A glutamate on a helix of the target, a red algal ribosomal protein/NADH dehydrogenase domain-containing protein, offered its carboxylate to the binder from among methionine and leucine side chains. The binder was a 126-residue nanobody. All structures and effects described here came from computational prediction, and real binding may differ.

Target sequence: MSWRATLSKHIHELRVVYCTKSIASAGTREFIRNEYPILKKFNPGLPIYVRPCEGAEPFVAVRLDRGKVERKTTGGMMASEVALSVKLLASSPSNLGIGTPPVLLGGENHNFAHIV

Starting nanobody: QVQLVESGGGLVQPGGSLRLSCAASGSIFSILARGWYRQAPGKQRELVAHIMLSGGTNYADSVKGRFTISRDNAKNTVYLQMNSLKPEDTAVYYCNEITLAAVLSDSDDDDEYYSWGQGTQVTVSS

In silico complex, binder last:
Amino acid sequence: MSWRATLSKHIHELRVVYCTKSIASAGTREFIRNEYPILKKFNPGLPIYVRPCEGAEPFVAVRLDRGKVERKTTGGMMASEVALSVKLLASSPSNLGIGTPPVLLGGENHNFAHIV
Amino acid sequence: QVQLVESGGGLVQPGGSLRLSCAASGSIFSILARGWYRQAPGKQRELVAHIMLSGGTNYADSVKGRFTISRDNAKNTVYLQMNSLKPEDTAVYYCNEITLAAVLSDSDDDDEYYSWGQGTQVTVSS
């Protein structure tokens, strides 16, 4: 099964933040243009939030079980590297059948709004 | 097509350090990421670290702050500096390359897009 088709089985939310103008965000903008339609098609119930924000340092973030958030800055990346980052974030080592499930962060609210 | 040769493994005491090297030969076109996975006895292979073509890095939570990935593009070589080693780090460490096709394809078979070295044993024992 391709990583695009199974994304919603591993993550509860994908968030993409980028600058509308900067060269540093060019790969992130291209990632959204190329990938958003197919990711949404294969994962219709997965929230995918796309946040253009002039001056922002670009990043991708995923929300996992128990409110855990993992993110990766994407400045300077090509679109394919942004895609690989999303694939790897969704396939964290603890989710590859090795080790214990991710640790619950004590019920604290880890909202993307606090991280952006 | 591509041969990956690991070196630098061995036996070390807890708290010690090792530096792994992975030299690549053959075509390097379309390589998106290079890095390291490890497999302990009875466990599945897990990601340790990758470095992207653009220079961005990714680390497993269990090694972050202790391991550092780096590269020498002139020598087509990737390094893993492993500090503060623990018995839990004992595993066969495999050098890995991920092609661009791994993210462009919707294929079910990732083995076609991932290249692996033969592995080097790292043993951390008191």
């Amino acid at each position: 099964m391709s990583w695009r088709a199974t994304l919603s089985k591993h993550i509860h939310e994908l968030r993409v933040v980028y600058c509308t103008k900067s060269i540093a965000s060019a790969g992130t903008r291209e990632f959204i243009r190329n990938e958003y339609p197919i990711l949404k098609k294969f994962n219709p119930g997965l929230p995918i939030y796309v946040r253009p924000c002039e001056g922002a340092e670009p990043f991708v973030a995923v929300r996992l079980d128990r409110g855990k958030v993992e993110r990766k800055t994407t400045g300077g990346m090509m679109a394919s590297e942004v895609a690989l980052s999303v694939k790897l974030l969704a396939s964290s080592p603890s989710n590859l059948g090795i080790g214990t499930p991710p640790v619950l962060l004590g019920g604290e609210n880890h909202n993307f709004a606090h991280i952006v | 097509q591509v041969q990956l040769v690991e070196s630098g493994g061995g036996l070390v005491q807890p708290g010690g350090s090792l530096r792994l090297s992975c030299a690549a030969s053959g075509s390097i076109f379309s390589i998106l990421a290079r890095g390291w996975y490890r497999q302990a006895p009875g466990k599945q292979r897990e990601l340790v670290a990758h470095i992207m073509l653009s220079g961005g890095t990714n680390y497993a939570d269990s090694v972050k702050g202790r391991f550092t990935i780096s590269r020498d593009n002139a020598k087509n070589t990737v390094y893993l500096q492993m500090n503060s080693l623990k018995p839990e780090d004992t595993a066969v460490y495999y050098c890995n390359e991920i092609t661009l096709a791994a993210v462009l394809s919707d294929s079910d078979d990732d083995d076609e897009y991932y290249s692996w070295g033969q592995g080097t044993q790292v043993t951390v024992s008191s």

Residues were numbered sequentially along each chain, not by an antibody scheme. That glutamate, target Glu81, accepted hydrogen bonds from the binder's CDR2, while all three CDRs touched target Leu84. CDR3 also formed salt bridges with target Arg4 and Lys87. Each trial made replacements in the reference, the best design up to that point, and was compared with it.

## Trial 1: H50F + V103T

Binder His50 only grazed target Leu88, whereas Val103 in CDR3 lay against target Ala83 and Leu84 and bonded to Arg4 through its backbone. With both replaced, predicted affinity fell sharply, and no reliable complex emerged. Threonine may have put a hydroxyl where a methyl was better suited, although the phenylalanine could also have been responsible.

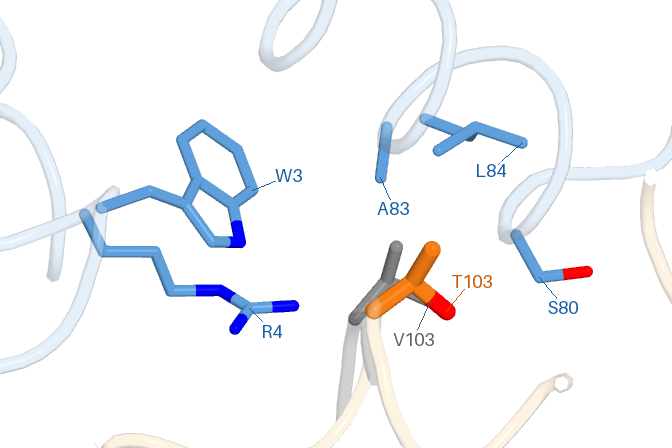
V103T near target Arg4, Ala83 and Leu84, with the old side chain gray, the new one orange and target residues blue. The close-ups each come from a single predicted structure, whose polar contacts are dashed; some don't hold up in repeat predictions, and the text doesn't count them.

## Trial 2: L32V + S105A + Y114F

Binder Leu32 in CDR1 rested on target Ser80, Glu81 and Leu84. In CDR3, the Ser105 backbone bonded to target Arg4, and Tyr114 brushed target Lys87. Predicted affinity fell. The binder could not be placed with confidence, possibly because valine did not reach as far toward the helix.

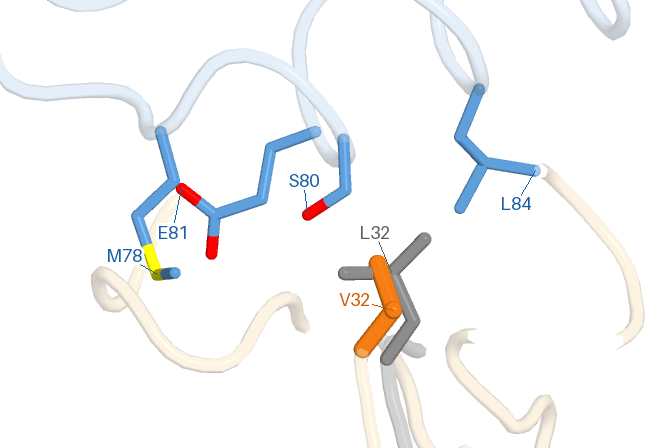
L32V beside target Ser80, Glu81 and Leu84.

## Trial 3: L32F + N58M + L104N

The same helix-facing leucine became aromatic, alongside replacements of binder Asn58 and Leu104, which scarcely touched target Lys72 and Arg4, respectively. A large fall in predicted affinity followed, with no dependable pose. The ring may have been too bulky, but its effect was not isolated.

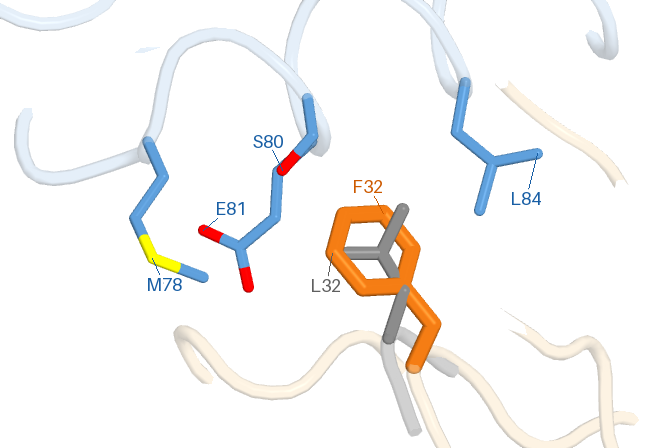
L32F beside target Ser80, Glu81 and Leu84.

## Trial 4: M52L + L53S + N58D

In CDR2, Met52 contacted target Glu81 and Leu84, Leu53 covered target Met78, and Asn58 lay at the edge of target Lys72. Predicted affinity was essentially unchanged, and the reference was kept. In a shifted pose, binder Leu52 met target Met77 and Glu81, Ser53 exchanged the Met78 contact for another hydrogen bond to Glu81, and Asp58 formed a salt bridge with Lys72. Polar gains may have offset lost packing.

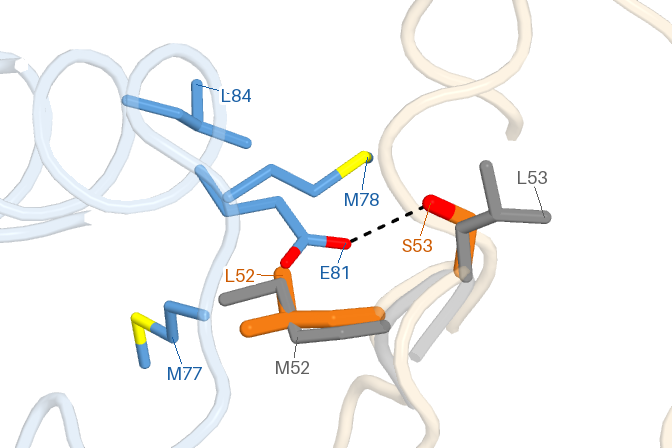
M52L + L53S near target Met77, Met78 and Glu81, with the old binder laid onto the new pose.

## Trial 5: A33S + M52A + N58F

Binder Ala33 and Asn58 made marginal contact with target Leu84 and Lys72, while Met52 pressed against target Glu81 and Leu84. Replacing them made predicted affinity fall steeply and left the pose uncertain. Loss of the methionine's nonpolar surface was a plausible cause, though not a proven one.

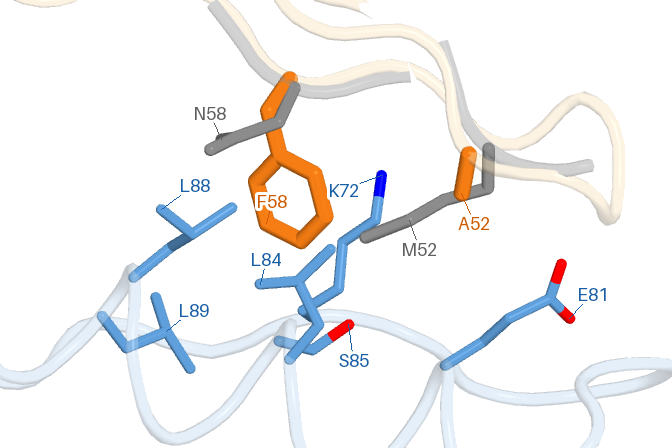
M52A + N58F near target Lys72, Glu81 and Leu84, with the variant laid onto the earlier pose.

## Trial 6: I98D

Binder Ile98 in CDR3 sat against target Leu84. This replacement alone caused a sharp fall in predicted affinity, and no convincing complex formed. Burying a carboxylate beside leucine would probably strip it of water without supplying a polar partner.

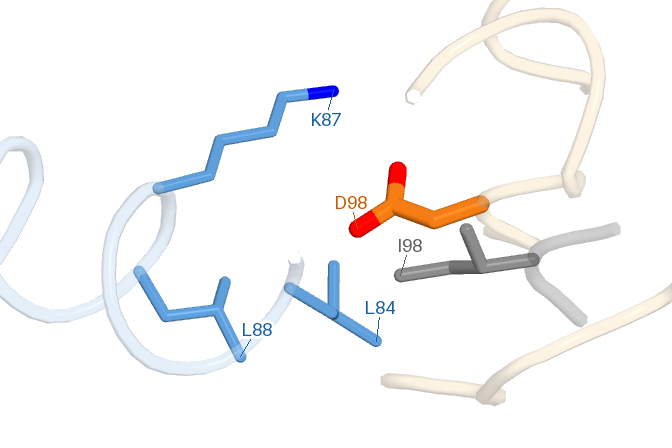
I98D near target Leu84, Lys87 and Leu88.

## Trial 7: S54K

Binder Ser54 hydrogen-bonded to target Glu81 through both backbone and side chain. With lysine there, predicted affinity fell greatly and the pose was unresolved. Although lysine complemented the glutamate's charge, it was probably too long to reproduce the hydroxyl's close geometry.

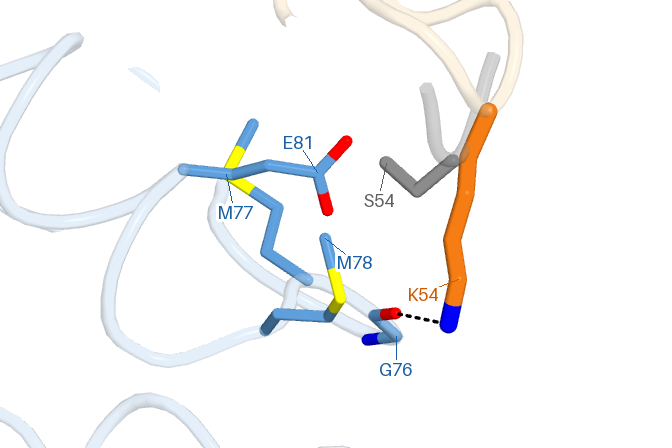
S54K near target Met77, Met78 and Glu81.

## Trial 8: A33L + M52F

Binder Ala33 hardly reached target Leu84, and Met52 touched both that leucine and Glu81. Predicted affinity rose, making this variant the reference. As the pose shifted, binder Leu33 packed against target Leu84 and Phe52 against Met77 and Glu81, while CDR3 lost contacts with target Ala83 and Ser2. Fuller hydrophobic coverage probably helped, although neither replacement was tested alone.

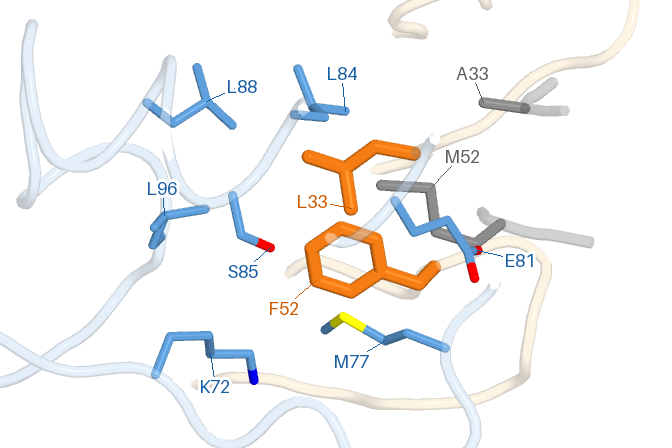
A33L + M52F near target Met77, Glu81 and Leu84.

## Trial 9: F52Y + N58Y + I98M

Binder Phe52 lay on target Met77 and Glu81, Asn58 skimmed target Lys72, and binder Ile98 met Leu84. Predicted affinity fell sharply, even though the shifted complex gained contacts. Binder Tyr52 added packing against target Lys72 and a hydrogen bond to Ser85, Met98 reached Leu88, and Tyr58 remained peripheral. These contacts did not explain the loss.

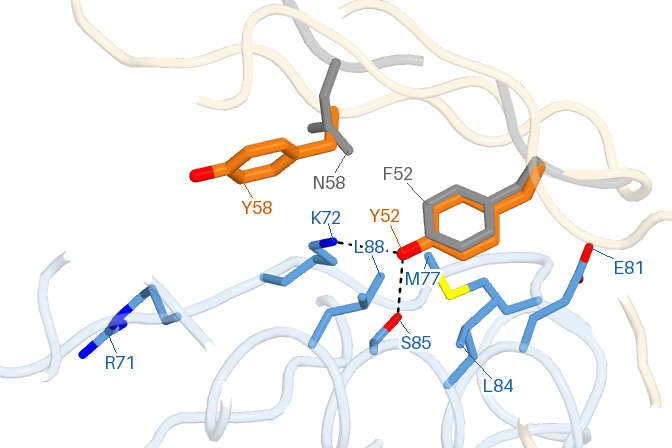
F52Y + N58Y near target Lys72, Met77, Glu81 and Ser85.

## Trial 10: L32V

Binder Leu32, now touching target Ser80 and Leu84, was shortened on its own. The fall in predicted affinity was large, and no trustworthy pose remained. This supported the suspicion from trial 2 that a shorter, beta-branched side chain fitted this part of the helix poorly.

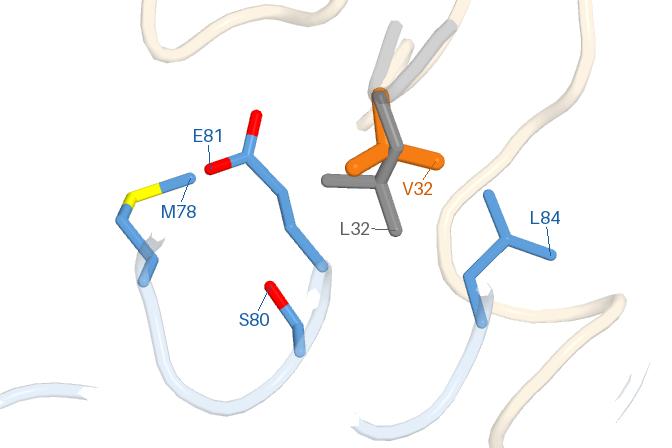
L32V near target Ser80 and Leu84, with the variant laid onto the earlier pose.

## Trial 11: G56V

Gly56 in CDR2 had no persistent contact with the target. With valine in its place, predicted affinity rose, and the replacement was carried forward. The pose adjusted, and Val56 settled against target Gly76 and Met77, apparently extending the nonpolar interface onto the loop before the helix.

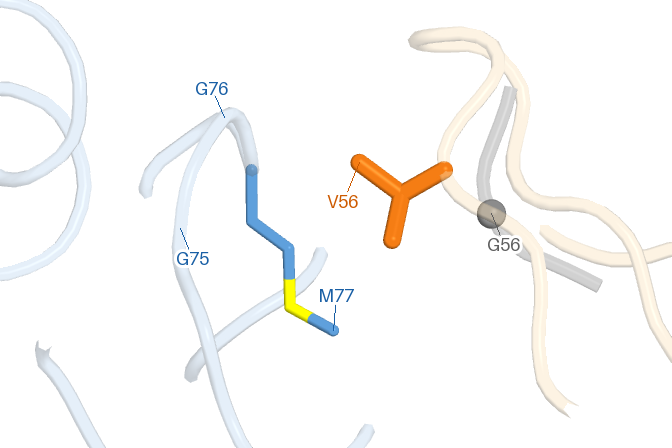
G56V beside target Gly75, Gly76 and Met77.

## Trial 12: F52L + L53S

In the new reference, binder Phe52 touched target Lys72, Met77 and Glu81, and Leu53 covered target Met78. Predicted affinity fell for this pair. The Lys72 and Met78 contacts disappeared, although Ser53 added a hydrogen bond to Glu81 and the shifted CDR3 gained contacts near the target's N terminus. Since Leu52 and Ser53 had been tolerated in trial 4, the fall may have reflected giving up the aromatic ring.

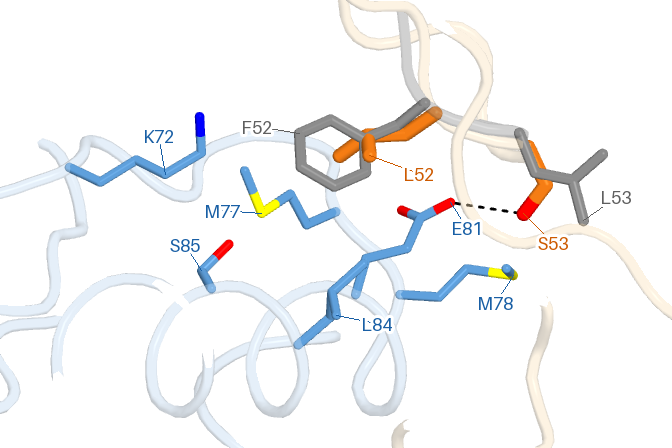
F52L + L53S near target Lys72, Met77, Met78 and Glu81.

## Trial 13: L53A

Binder Leu53 contacted target Met78 and bonded to Glu81 through its backbone. Truncation left predicted affinity about level, and the reference stood. Ala53 lost the methionine contact but kept the backbone bond in a shifted pose. The side chain thus seemed dispensable, pointing further to position 52 as the problem in trial 12.

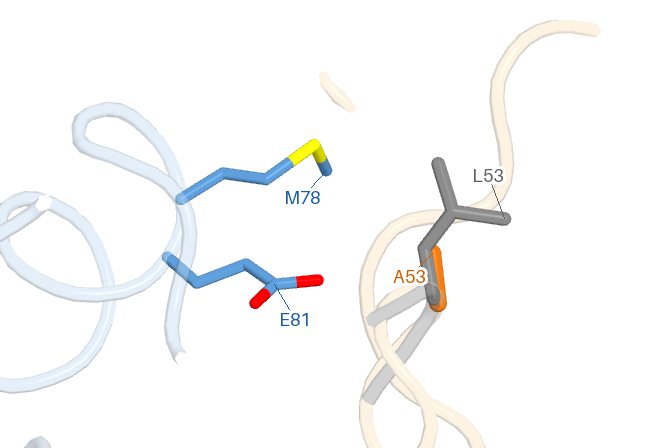
L53A beside target Met78 and Glu81.

## Trial 14: L33S + F52A

Binder Leu33 leaned on target Leu84, and Phe52 spanned target Lys72, Met77 and Glu81. When both were made small, predicted affinity fell steeply and the binder had no well-defined placement. As in trial 5, serine at 33 with alanine at 52 probably left too little hydrophobic surface.

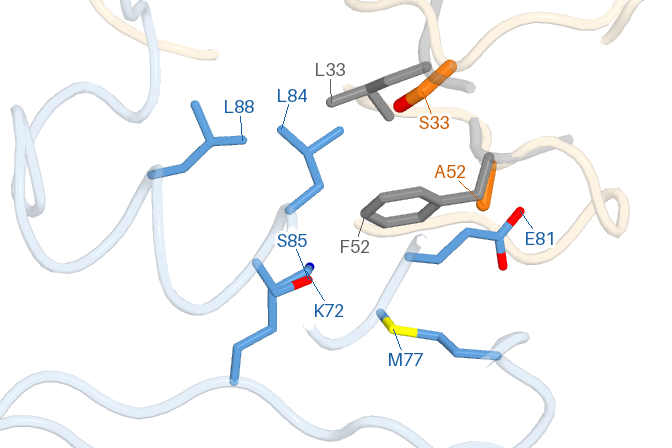
L33S + F52A near target Met77, Glu81 and Leu84, with the variant laid onto the earlier pose.

## Trial 15: L33A + N58D + D110E

Binder Leu33 contacted target Leu84, Asn58 barely reached target Lys72, and Asp110 in CDR3 paired with target Lys87. The combination brought a rise in predicted affinity and became the reference. Asp58 formed a salt bridge with Lys72, Glu110 preserved the one with Lys87, and Ala33 largely withdrew from Leu84. In the shifted pose, binder Phe52 left Lys72, while binder Tyr37, Asp106 and Asp111 gained contacts with target Pro93, Met1 and Gly97, respectively.

The new charge pair may have contributed, but it had also appeared in trial 4 without a net gain. The return to Ala33 suggested that Phe52 was the more useful replacement of trial 8.

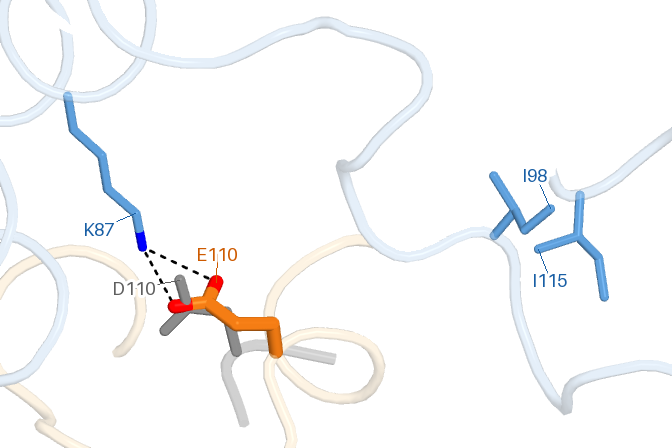
D110E near target Lys87, Ile98 and Ile115.

## Trial 16: I28S + F52L + V56N

Binder Ile28 had no stable target contact, Phe52 touched target Met77 and Glu81, and Val56 touched target Gly76 and Met77. Predicted affinity fell by a wide margin. Leu52 kept the same partners, and Asn56 traded Gly76 packing for a hydrogen bond to the target's Gly75 backbone. The pose moved, adding a backbone bond from binder Thr57 to Lys72, but bringing binder Asp61 near target Glu70 and breaking contacts with target Pro93, Leu96 and Gly97. Lost packing and charge repulsion probably outweighed the new bonds.

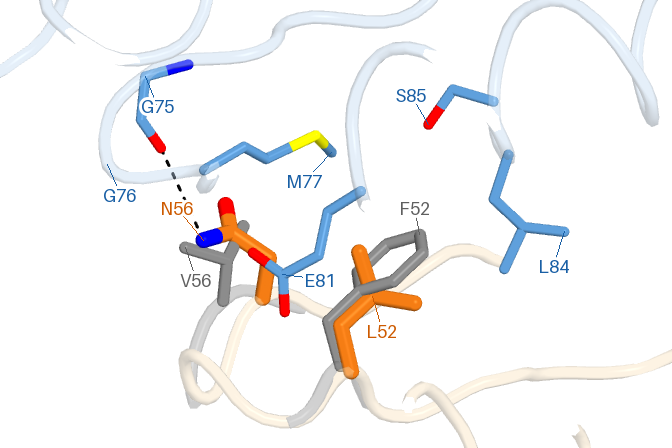
F52L + V56N near target Gly75, Gly76, Met77 and Glu81.

## Trial 17: S54R + D58Y

Binder Ser54 hydrogen-bonded to target Glu81, and Asp58 paired with target Lys72. Their replacement produced a steep fall in predicted affinity, with no credible pose. Arginine probably fitted as poorly as lysine had in trial 7, and removing the aspartate's charge may have added to the cost.

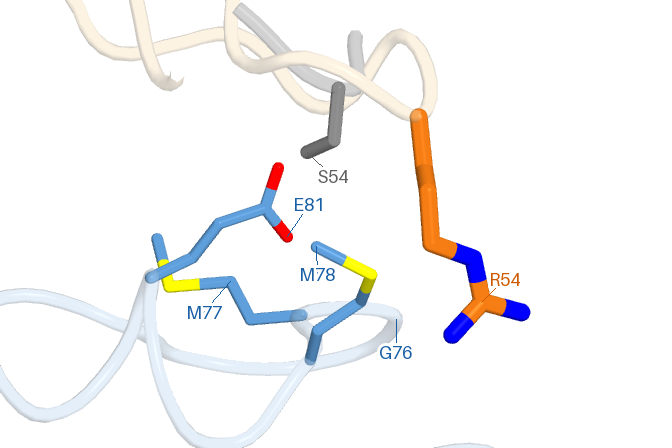
S54R near target Met77, Met78 and Glu81.

## Trial 18: L32F + A33M

Binder Leu32 lay across target Ser80, Glu81 and Leu84, with neighbouring Ala33 just touching Leu84. Predicted affinity fell sharply when both were enlarged, and the complex could not be modelled reliably. Crowding against the helix was a likely cause, consistent with trial 3, although L32F was never tested alone.

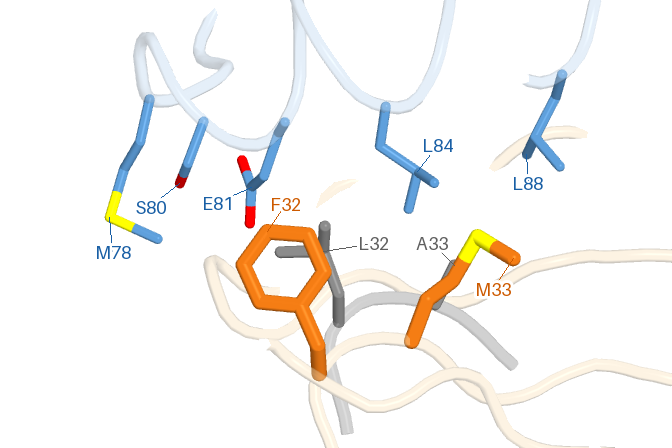
L32F + A33M near target Ser80, Glu81, Leu84 and Leu88.

## The resulting design

The best design was that of trial 15, which carried M52F + G56V + N58D + D110E relative to the start. Its predicted affinity was far higher, and its interface was modelled with confidence.

Final nanobody: QVQLVESGGGLVQPGGSLRLSCAASGSIFSILARGWYRQAPGKQRELVAHIFLSGVTDYADSVKGRFTISRDNAKNTVYLQMNSLKPEDTAVYYCNEITLAAVLSDSDDEDEYYSWGQGTQVTVSS

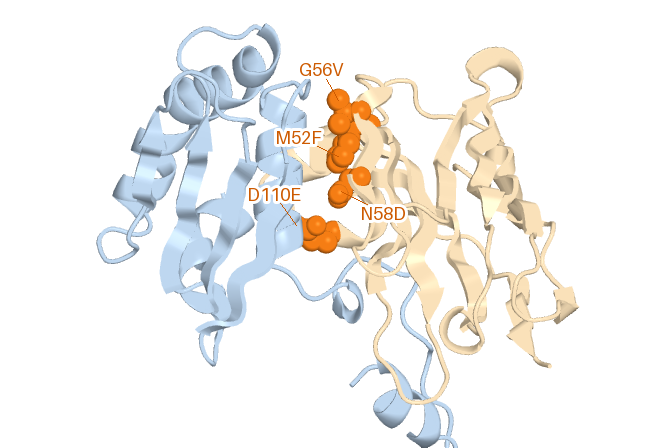
The final complex, with the target pale blue, the binder pale orange and side chains that differ from the start as orange spheres.

The predictions favored a binder that combined short hydrogen bonds to target Glu81 with well-fitted nonpolar packing around it. That meant a small hydroxyl at binder position 54, aliphatic Leu32 and Ile98 against target Leu84, phenylalanine at 52 over target Met77 and Glu81, and valine at 56 against the adjoining loop. Acidic residues at binder positions 58 and 110 complemented target Lys72 and Lys87, though their separate contributions remained unknown. Position 53 tolerated alanine, and position 33 accommodated alanine or leucine.

The predictions disfavored shortening Leu32 to valine, putting a negative charge at binder position 98, or placing a long basic side chain at 54. Combinations that enlarged position 32, replaced Phe52 or made position 56 polar also fared poorly, some despite gaining hydrogen bonds.